User: The target is a halobacterial output domain-containing protein from Halobacteria, and the binder is an antibody Fv.

Target: MVEDRITDGKRIGQLFASELTGLERGPLGAVSVDDAEPDVEPTAEGAYAFRVAADDEVVGTVSVTERTAQLALEAPTSFESEREDVTVEESGRVVVAHSGAAVKTLVDVVAATVD

Starting design: VH: EVQLVESGGGLVQPGGSLRLSCAASGFTFSDFIMNWVRQAPGKGLEWVGEIDSKSYEYTTHYAESVKGRFTISRDDSKNSLYLQMNSLKTEDTAVYYCARILLYDYKTEDPADREDPWGQGTTVTVSS VL: DIVMTQTPLSLSVTPGQPASISCKSSQSVLGEFFEEFFNWVLQKPGQSPQRLIYEASIRDSGVPDRFSGSGSGTDFTLKISRVEAEDVGVYYCMQLFGGRTFGQGTKLEIK

The predicted pose of the binder on its target:
């Protein structure tokens, strides 16, 4: 177990949003972060944090719990992950990151969805 | 062990061209933005440009001083970063560094993914 | 372009004494989600640059705790509580908010 993992859901979401927009990178490949709620208060069921779009079409929405960031996709992904900190739910419509180390996996899911 | 090794430096005349290479090892090269940074003799560090990963369509950005003359490319299958320098000027004389410069600390389990490695540099001299 | 201005540009310190380096950016380097897109980089004599501090205040692995970074937005400070001989070199601040821009460098010497 990595002792200093980032497991705060809001922080995981922040890293994901920053990676998607990366200064001077976004909207690279037409991906953008829309309607962000930087002051979001996490909830058990997931509080809305921001929307992911590509070419002005919604790719998905990101919600945060106290310990996760959840990407709900408009179209299901066939993406599979061997990472223990990633969960794929709802037949590929929801990808859950349980730590900051999973953020790059969420980025890869978005990239695969918009290609 | 994370390692970046630059090569291809040398002496070239103004208006000439040169191609630099950087070999990467010890990390998943294809996952990361890669940078070129230069340092003229006795001067400070100057960013040259960057190239993003495949996920961001290999988008490049350049410092204004080199835009239109320099081209950054990468070959992920060879773990290699390149700098094509055209229309060289005497002010392009510098040590050129290959670097990974992270925007964020993801606190990943692999320590190699949390470092900002720099190569040893390769020297380009542009002189008549 | 975001301009990074360091002061002083040269610093001569008696071993064991503190040192302080200031860096100001021409615009905020604070991200929308409160990320500090700001690093300190050290280049020791004859060596390649190396990251010292990232996210304004986090010491890189192996960096002694006598180094500390502080500040936010536009005003940043690197402090060395007790300078040692191995601390000589040139210290650069660097912004990562828009492209990459280095300060002019501060040369630290032992007197």
């Amino acid at each position: 177990m990595v002792e200093d993992r980032i497991t705060d859901g809001k922080r995981i979401g922040q890293l994901f949003a920053s990676e998607l927009t990366g200064l001077e990178r976004g909207p690279l490949g037409a991906v953008s972060v829309d309607d962000a709620e930087p002051d979001v208060e996490p909830t058990a069921e997931g509080a809305y944090a921001f929307r992911v779009a590509a070419d002005d079409e919604v790719v998905g929405t990101v919600s945060v719990t106290e310990r996760t960031a959840q990407l709900a996709l408009e179209a299901p992904t066939s993406f599979e992950s061997e990472r223990e900190d990633v969960t794929v739910e709802e037949s590929g419509r929801v990808v859950v990151a349980h730590s900051g180390a999973a953020v790059k996996t969420l980025v890869d899911v978005v990239a695969a969805t918009v290609d | 062990e994370v390692q970046l090794v630059e090569s291809g430096g040398g002496l070239v005349q103004p208006g000439g061209s040169l191609r630099l290479s950087c070999a990467a090892s010890g990390f998943t090269f294809s996952d990361f933005i890669m940078n070129w940074v230069r340092q003229a003799p006795g001067k400070g560090l100057e960013w040259v440009g960057e190239i993003d990963s495949k996920s961001y369509e290999y988008t490049t950005h350049y410092a204004e001083s080199v835009k239109g003359r320099f081209t950054i490319s990468r070959d992920d299958s060879k773990n290699s970063l390149y700098l094509q320098m055209n229309s060289l000027k005497t002010e392009d004389t510098a040590v050129y560094y290959c670097a990974r410069i992270l925007l964020y600390d993801y606190k990943t389990e692999d320590p190699a993914d949390r470092e900002d490695p720099w190569g040893q540099g390769t020297t380009v001299t542009v002189s008549s | 372009d975001i301009v990074m201005t360091q002061t002083p540009l040269s610093l001569s310190v008696t071993p064991g004494q503190p040192a302080s380096i200031s860096c100001k950016s021409s615009q905020s380097v604070l991200g929308e989600f409160f990320e500090e897109f700001f690093n300190w980089v050290l280049q020791k004599p004859g060596q390649s640059p190396q990251r010292l501090i990232y996210e304004a205040s986090i010491r890189d692995s192996g960096v002694p705790d006598r180094f500390s970074g502080s500040g936010s937005g536009t005003d940043f400070t690197l402090k060395i509580s007790r300078v040692e001989a191995e601390d000589v070199g040139v210290y650069y601040c660097m912004q990562l908010f828009g492209g990459r821009t280095f300060g002019q460098g501060t040369k630290l010497e032992i007197k």

How does this design sit on the target?

Expert: With each chain numbered sequentially, VH I33, D52 and Y56 gather around target R25, with D52 forming a salt bridge. In CDR-H3, VH Y104 and Y106 lie against target helix residue L15. VL F33 rests on target Q14, A17, A36 and P38, while VL E35 hydrogen-bonds to target S18. All structures and binding effects here come from computation, and only experiments could confirm them.

User: What happens with VH T59->Y and VL E35->H?

Expert: Predicted affinity decreases sharply. In the parent, the best design so far, VH T59 has no stable contact and VL E35 bonds to target S18. The variant cannot be placed reliably, so neither substitution can be singled out.

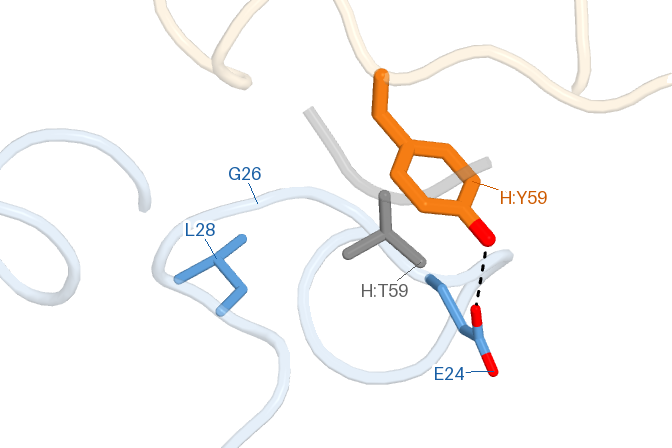
VH T59->Y near target E24, G26 and L28, with the old side chain gray, the new one orange and target residues blue. These views use one predicted model apiece and draw its polar contacts as dashes; some don't hold up in repeat predictions, and the text doesn't count them.

User: And VH E57->G with VH K107->D?

Expert: This variant ranks worse. The parent's E57 grazes target G29, and its K107 lies against target D4 and I6. Without a dependable model of the new complex, the cause stays open.

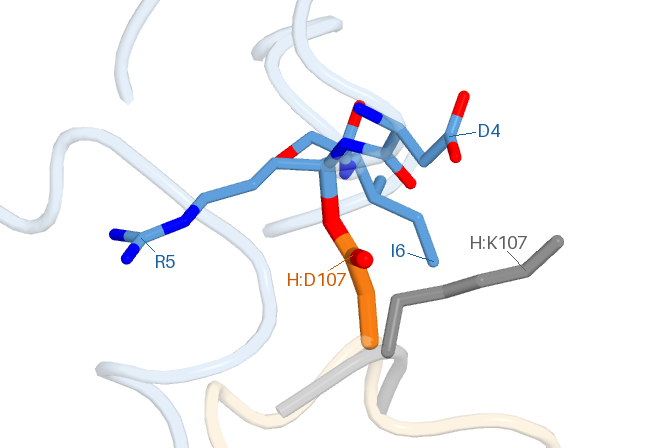
VH K107->D beside target D4, R5 and I6.

User: What about VL E55->D?

Expert: It is a poorer predicted binder. E55 only just reaches target R11, so a shorter acid may lose some attraction to that arginine, though the new pose is uncertain.

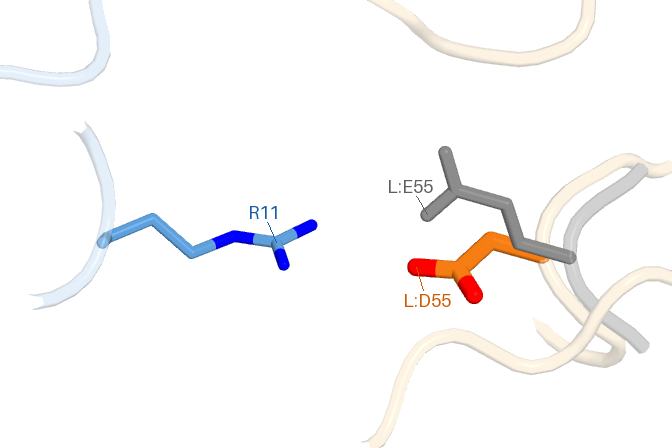
VL E55->D beside target R11.

User: How do VH E57->R and VH Y106->M fare?

Expert: They are predicted to destabilize the complex greatly. E57 is peripheral, but Y106 contacts target L15, V103 and K104 and hydrogen-bonds to E19. Losing its ring and hydroxyl may matter, although paired substitutions and an unresolved pose prevent a firm explanation.

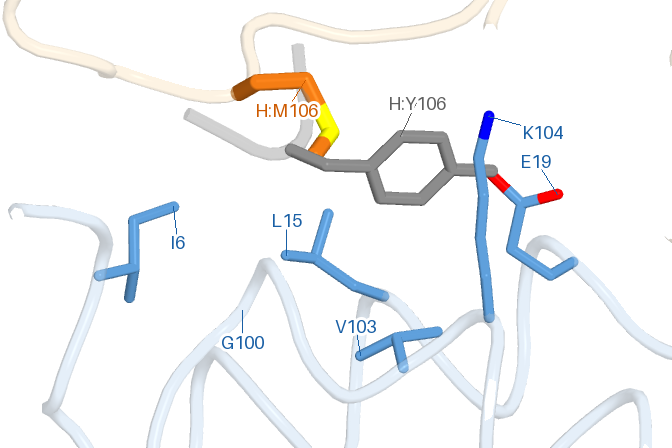
VH Y106->M among target I6, L15, E19, V103 and K104.

User: What do VL E32->D and VL F34->G do?

Expert: Predicted affinity increases greatly, and this variant becomes the parent. D32, like E32, skims target A36 and P38, and now V33 too. F34 has no stable contact, whereas G34 lightly meets target Q14 and P38. Smaller neighbors may let VL F33 settle deeper, since it now reaches target V40, A49 and F50, but the credit belongs to the pair.

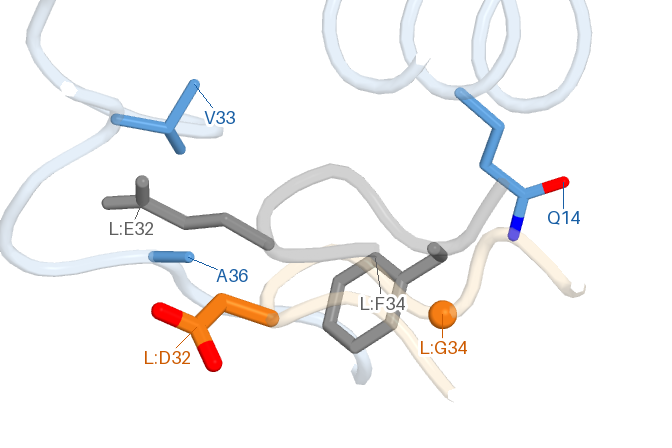
VL E32->D and F34->G near target Q14, V33 and A36, with the old binder overlaid on the new pose.

User: What about VL D32->W?

Expert: It ranks far worse. D32 sits at the fringe of target V33, A36 and P38, where a bulky indole may not fit. No reliable pose is available to check this.

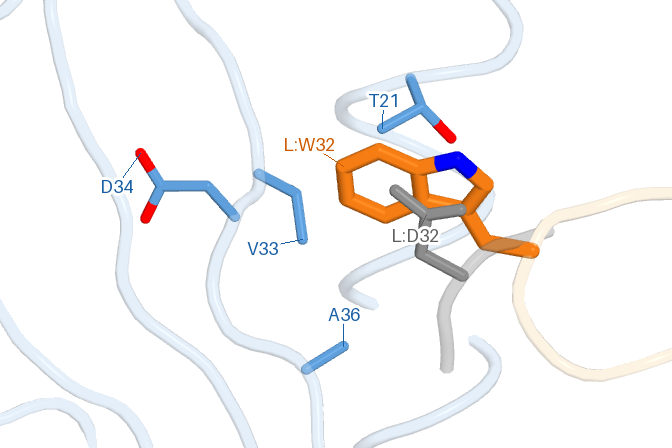
VL D32->W near target T21, V33, D34 and A36.

User: And VH T59->L?

Expert: Predicted affinity decreases. In this parent, T59 hydrogen-bonds to the backbone of target G26. Leucine still touches G26 but lacks a hydroxyl, which probably explains the loss.

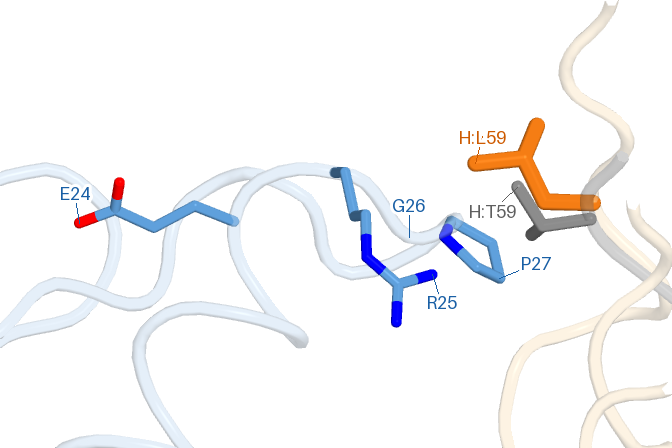
VH T59->L beside target E24, R25, G26 and P27.

User: How does VH E109->D with VL E35->I compare?

Expert: This is a poorer predicted binder. The shorter VH D109 loses salt bridges to target R5 and R83 while staying near the like-charged E84. VL I35 contacts target Q14 and L15 but gives up glutamate's hydrogen bond to T21. Either loss could contribute.

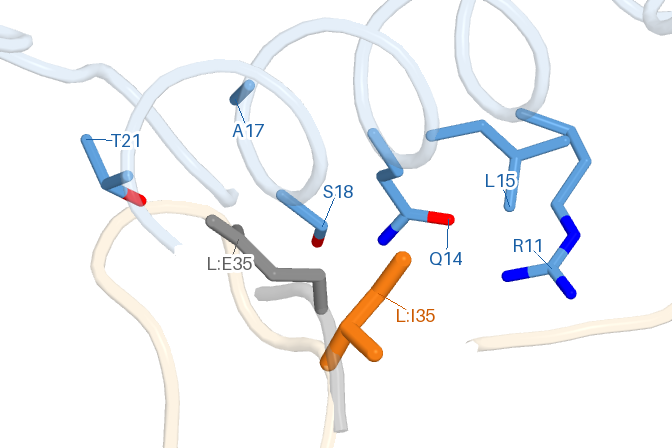
VL E35->I among target Q14, L15, A17, S18 and T21.

User: What follows from VL F37->L and VL S57->D?

Expert: The variant ranks much worse. F37 leans on target S18 and S57 brushes target R11, but neither replacement holds a contact. The binder shifts, and VH T59 loses its bond to target G26, suggesting that the disturbance spreads across both chains.

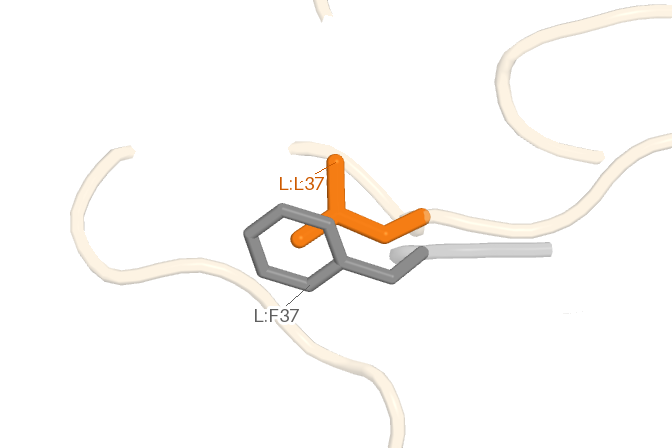
VL F37->L, with the old binder overlaid on the new pose and no target residue close enough to draw.

User: What about VL F33->E?

Expert: Predicted affinity decreases steeply. F33 fills a pocket that includes target G13, P38, V40, A49 and F50. The variant has no trustworthy pose, but burying a charge among these nonpolar residues is probably costly.

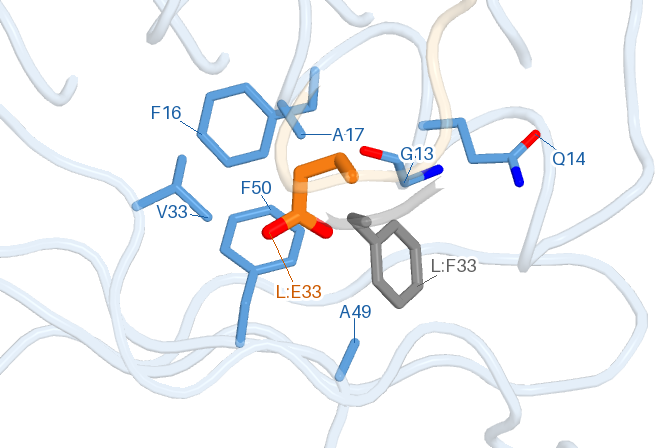
VL F33->E near target G13, Q14, A49 and F50, with the variant overlaid on the parent's pose.

User: And VL F33->L?

Expert: It too ranks far worse. Leucine lies against target R11, Q14 and L15, abandoning the deeper pocket. Hydrophobicity alone seems insufficient, and the ring's size and shape probably matter.

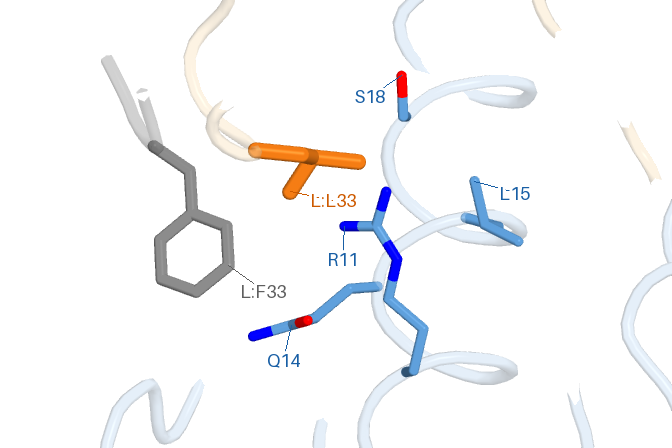
VL F33->L near target R11, Q14, L15 and S18, with the old binder overlaid on the new pose.

User: What happens with VL D32->M and VL R100->W?

Expert: The pair is predicted to destabilize the complex severely. D32 has only glancing contacts around target A36, as does R100 with target L23. Added bulk may crowd these edges, but the variant's placement is too uncertain to tell.

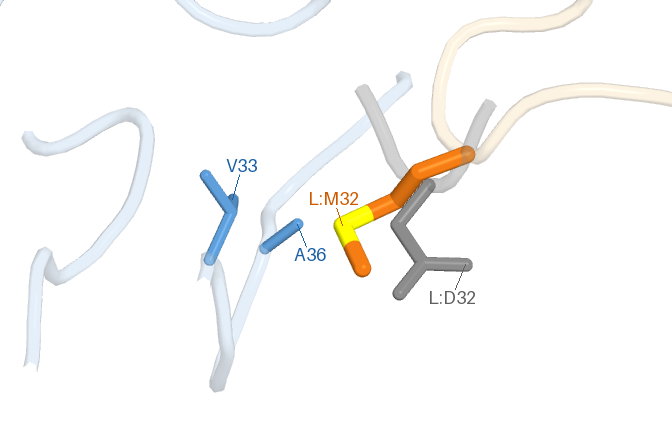
VL D32->M beside target V33 and A36.

User: How about VL D32->I with VL G99->F?

Expert: This is a much poorer predicted binder. I32 engages target Q14, A17 and A36, where D32 only skims the surface, but F99 loses glycine's light touch on target L23 and the binder adopts a different pose. Closer contact at one position need not improve the whole interface.

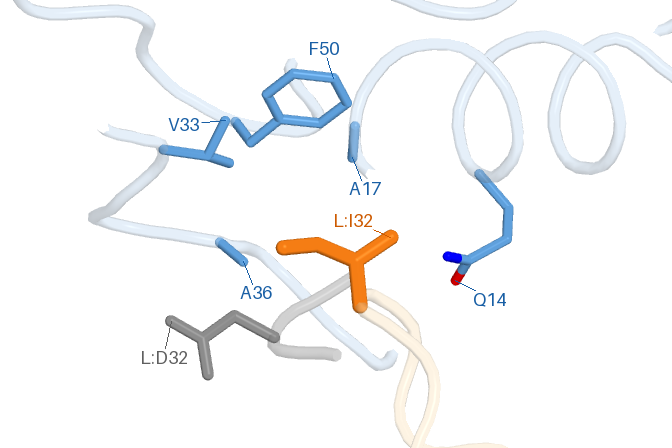
VL D32->I among target Q14, A17, V33, A36 and F50.

User: What does VH Y104->F do?

Expert: It ranks better and is carried forward. Tyrosine contacts target L15, E19 and V103, while phenylalanine sits against L15 and S18. Dropping the hydroxyl may make the ring easier to bury against this helix.

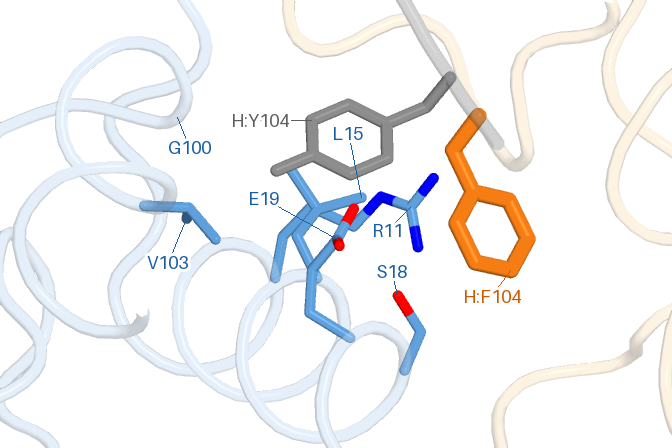
VH Y104->F among target L15, S18, E19 and V103.

User: And VH Y106->R with VH K107->D?

Expert: Predicted affinity increases, making this the parent. R106 gives up tyrosine's hydrogen bonds to target S18, E19 and A101, and only grazes I6 and L15. However, where K107 simply rests on target D4 and I6, D107 forms a salt bridge with R5 and hydrogen-bonds to the backbone of I6, G100 and A101. These gains plausibly outweigh the losses. Since K107->D ranks worse alongside VH E57->G in the starting design, its value may depend on context.

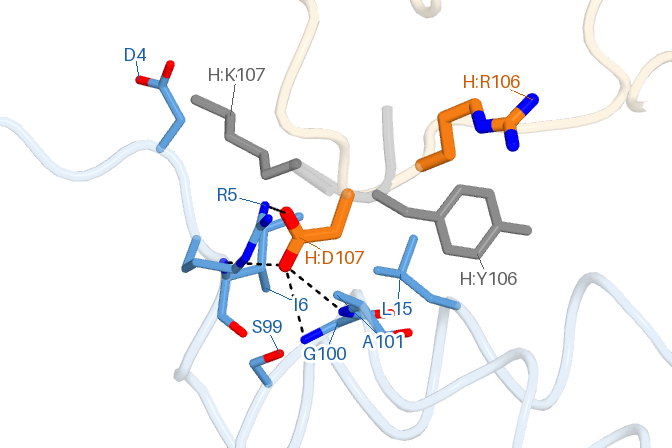
VH Y106->R and K107->D among target R5, I6, L15, G100 and A101.

User: What about VH E50->K with VL G31->S?

Expert: The variant ranks far worse. VH E50 just meets target L23, and VL G31 just meets target T21. These faint contacts do not explain the drop, and no reliable pose emerges.

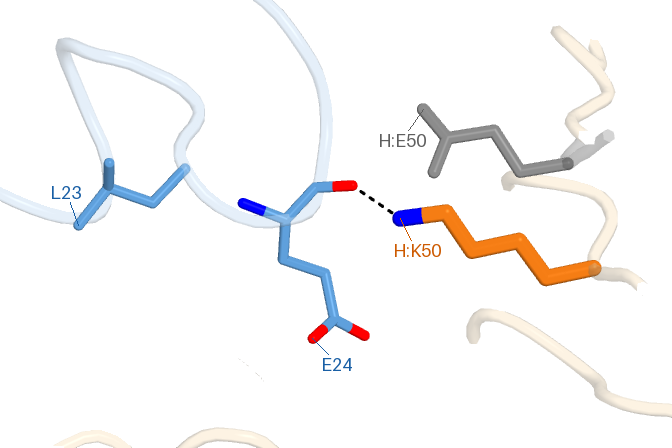
VH E50->K beside target L23 and E24.

User: How does VL G98->W fare?

Expert: It is predicted to destabilize the complex strongly. Glycine brushes target L23, whereas tryptophan presses against G22 and L23. The binder shifts and loses the salt bridge from VH D52 to target R25, suggesting that the indole pushes it out of position.

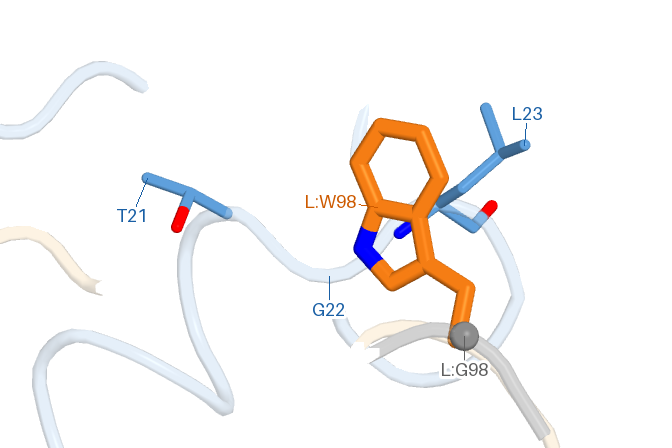
VL G98->W near target T21, G22 and L23, with the old binder overlaid on the new pose.

User: Which design is best overall?

Expert: The one combining VL E32->D and F34->G with VH Y104->F, Y106->R and K107->D. It ranks far better than the start, and its interface is predicted with confidence.

Final design: VH: EVQLVESGGGLVQPGGSLRLSCAASGFTFSDFIMNWVRQAPGKGLEWVGEIDSKSYEYTTHYAESVKGRFTISRDDSKNSLYLQMNSLKTEDTAVYYCARILLFDRDTEDPADREDPWGQGTTVTVSS VL: DIVMTQTPLSLSVTPGQPASISCKSSQSVLGDFGEEFFNWVLQKPGQSPQRLIYEASIRDSGVPDRFSGSGSGTDFTLKISRVEAEDVGVYYCMQLFGGRTFGQGTKLEIK

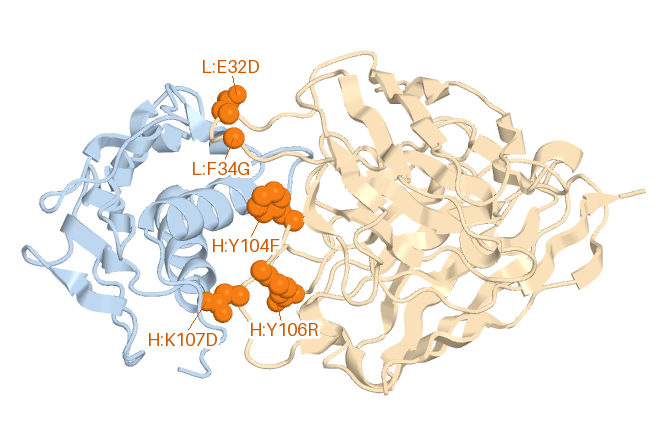
The whole final complex, with the target pale blue, the binder pale orange and side chains that differ from the start as orange spheres.

User: What does this target want from a binder?

Expert: The predictions favor phenylalanine at VL 33, in the pocket lined by target P38, V40, A49 and F50, and at VH 104, against target L15 and S18. They favor acids facing the target's arginines: VH D52 at R25, VH D105 and VL E55 at R11, and VH D107 and E109 at R5, with D107 supported only in combination with VH R106. VH 59 suits threonine, whose hydroxyl can bond to the backbone of target G26, and the compact pair VL D32 and G34 suits the positions flanking F33.

The predictions disfavor leucine or glutamate at VL 33, a shorter acid at VL 55, leucine at VH 59, and bulky side chains at VL 32 or 98.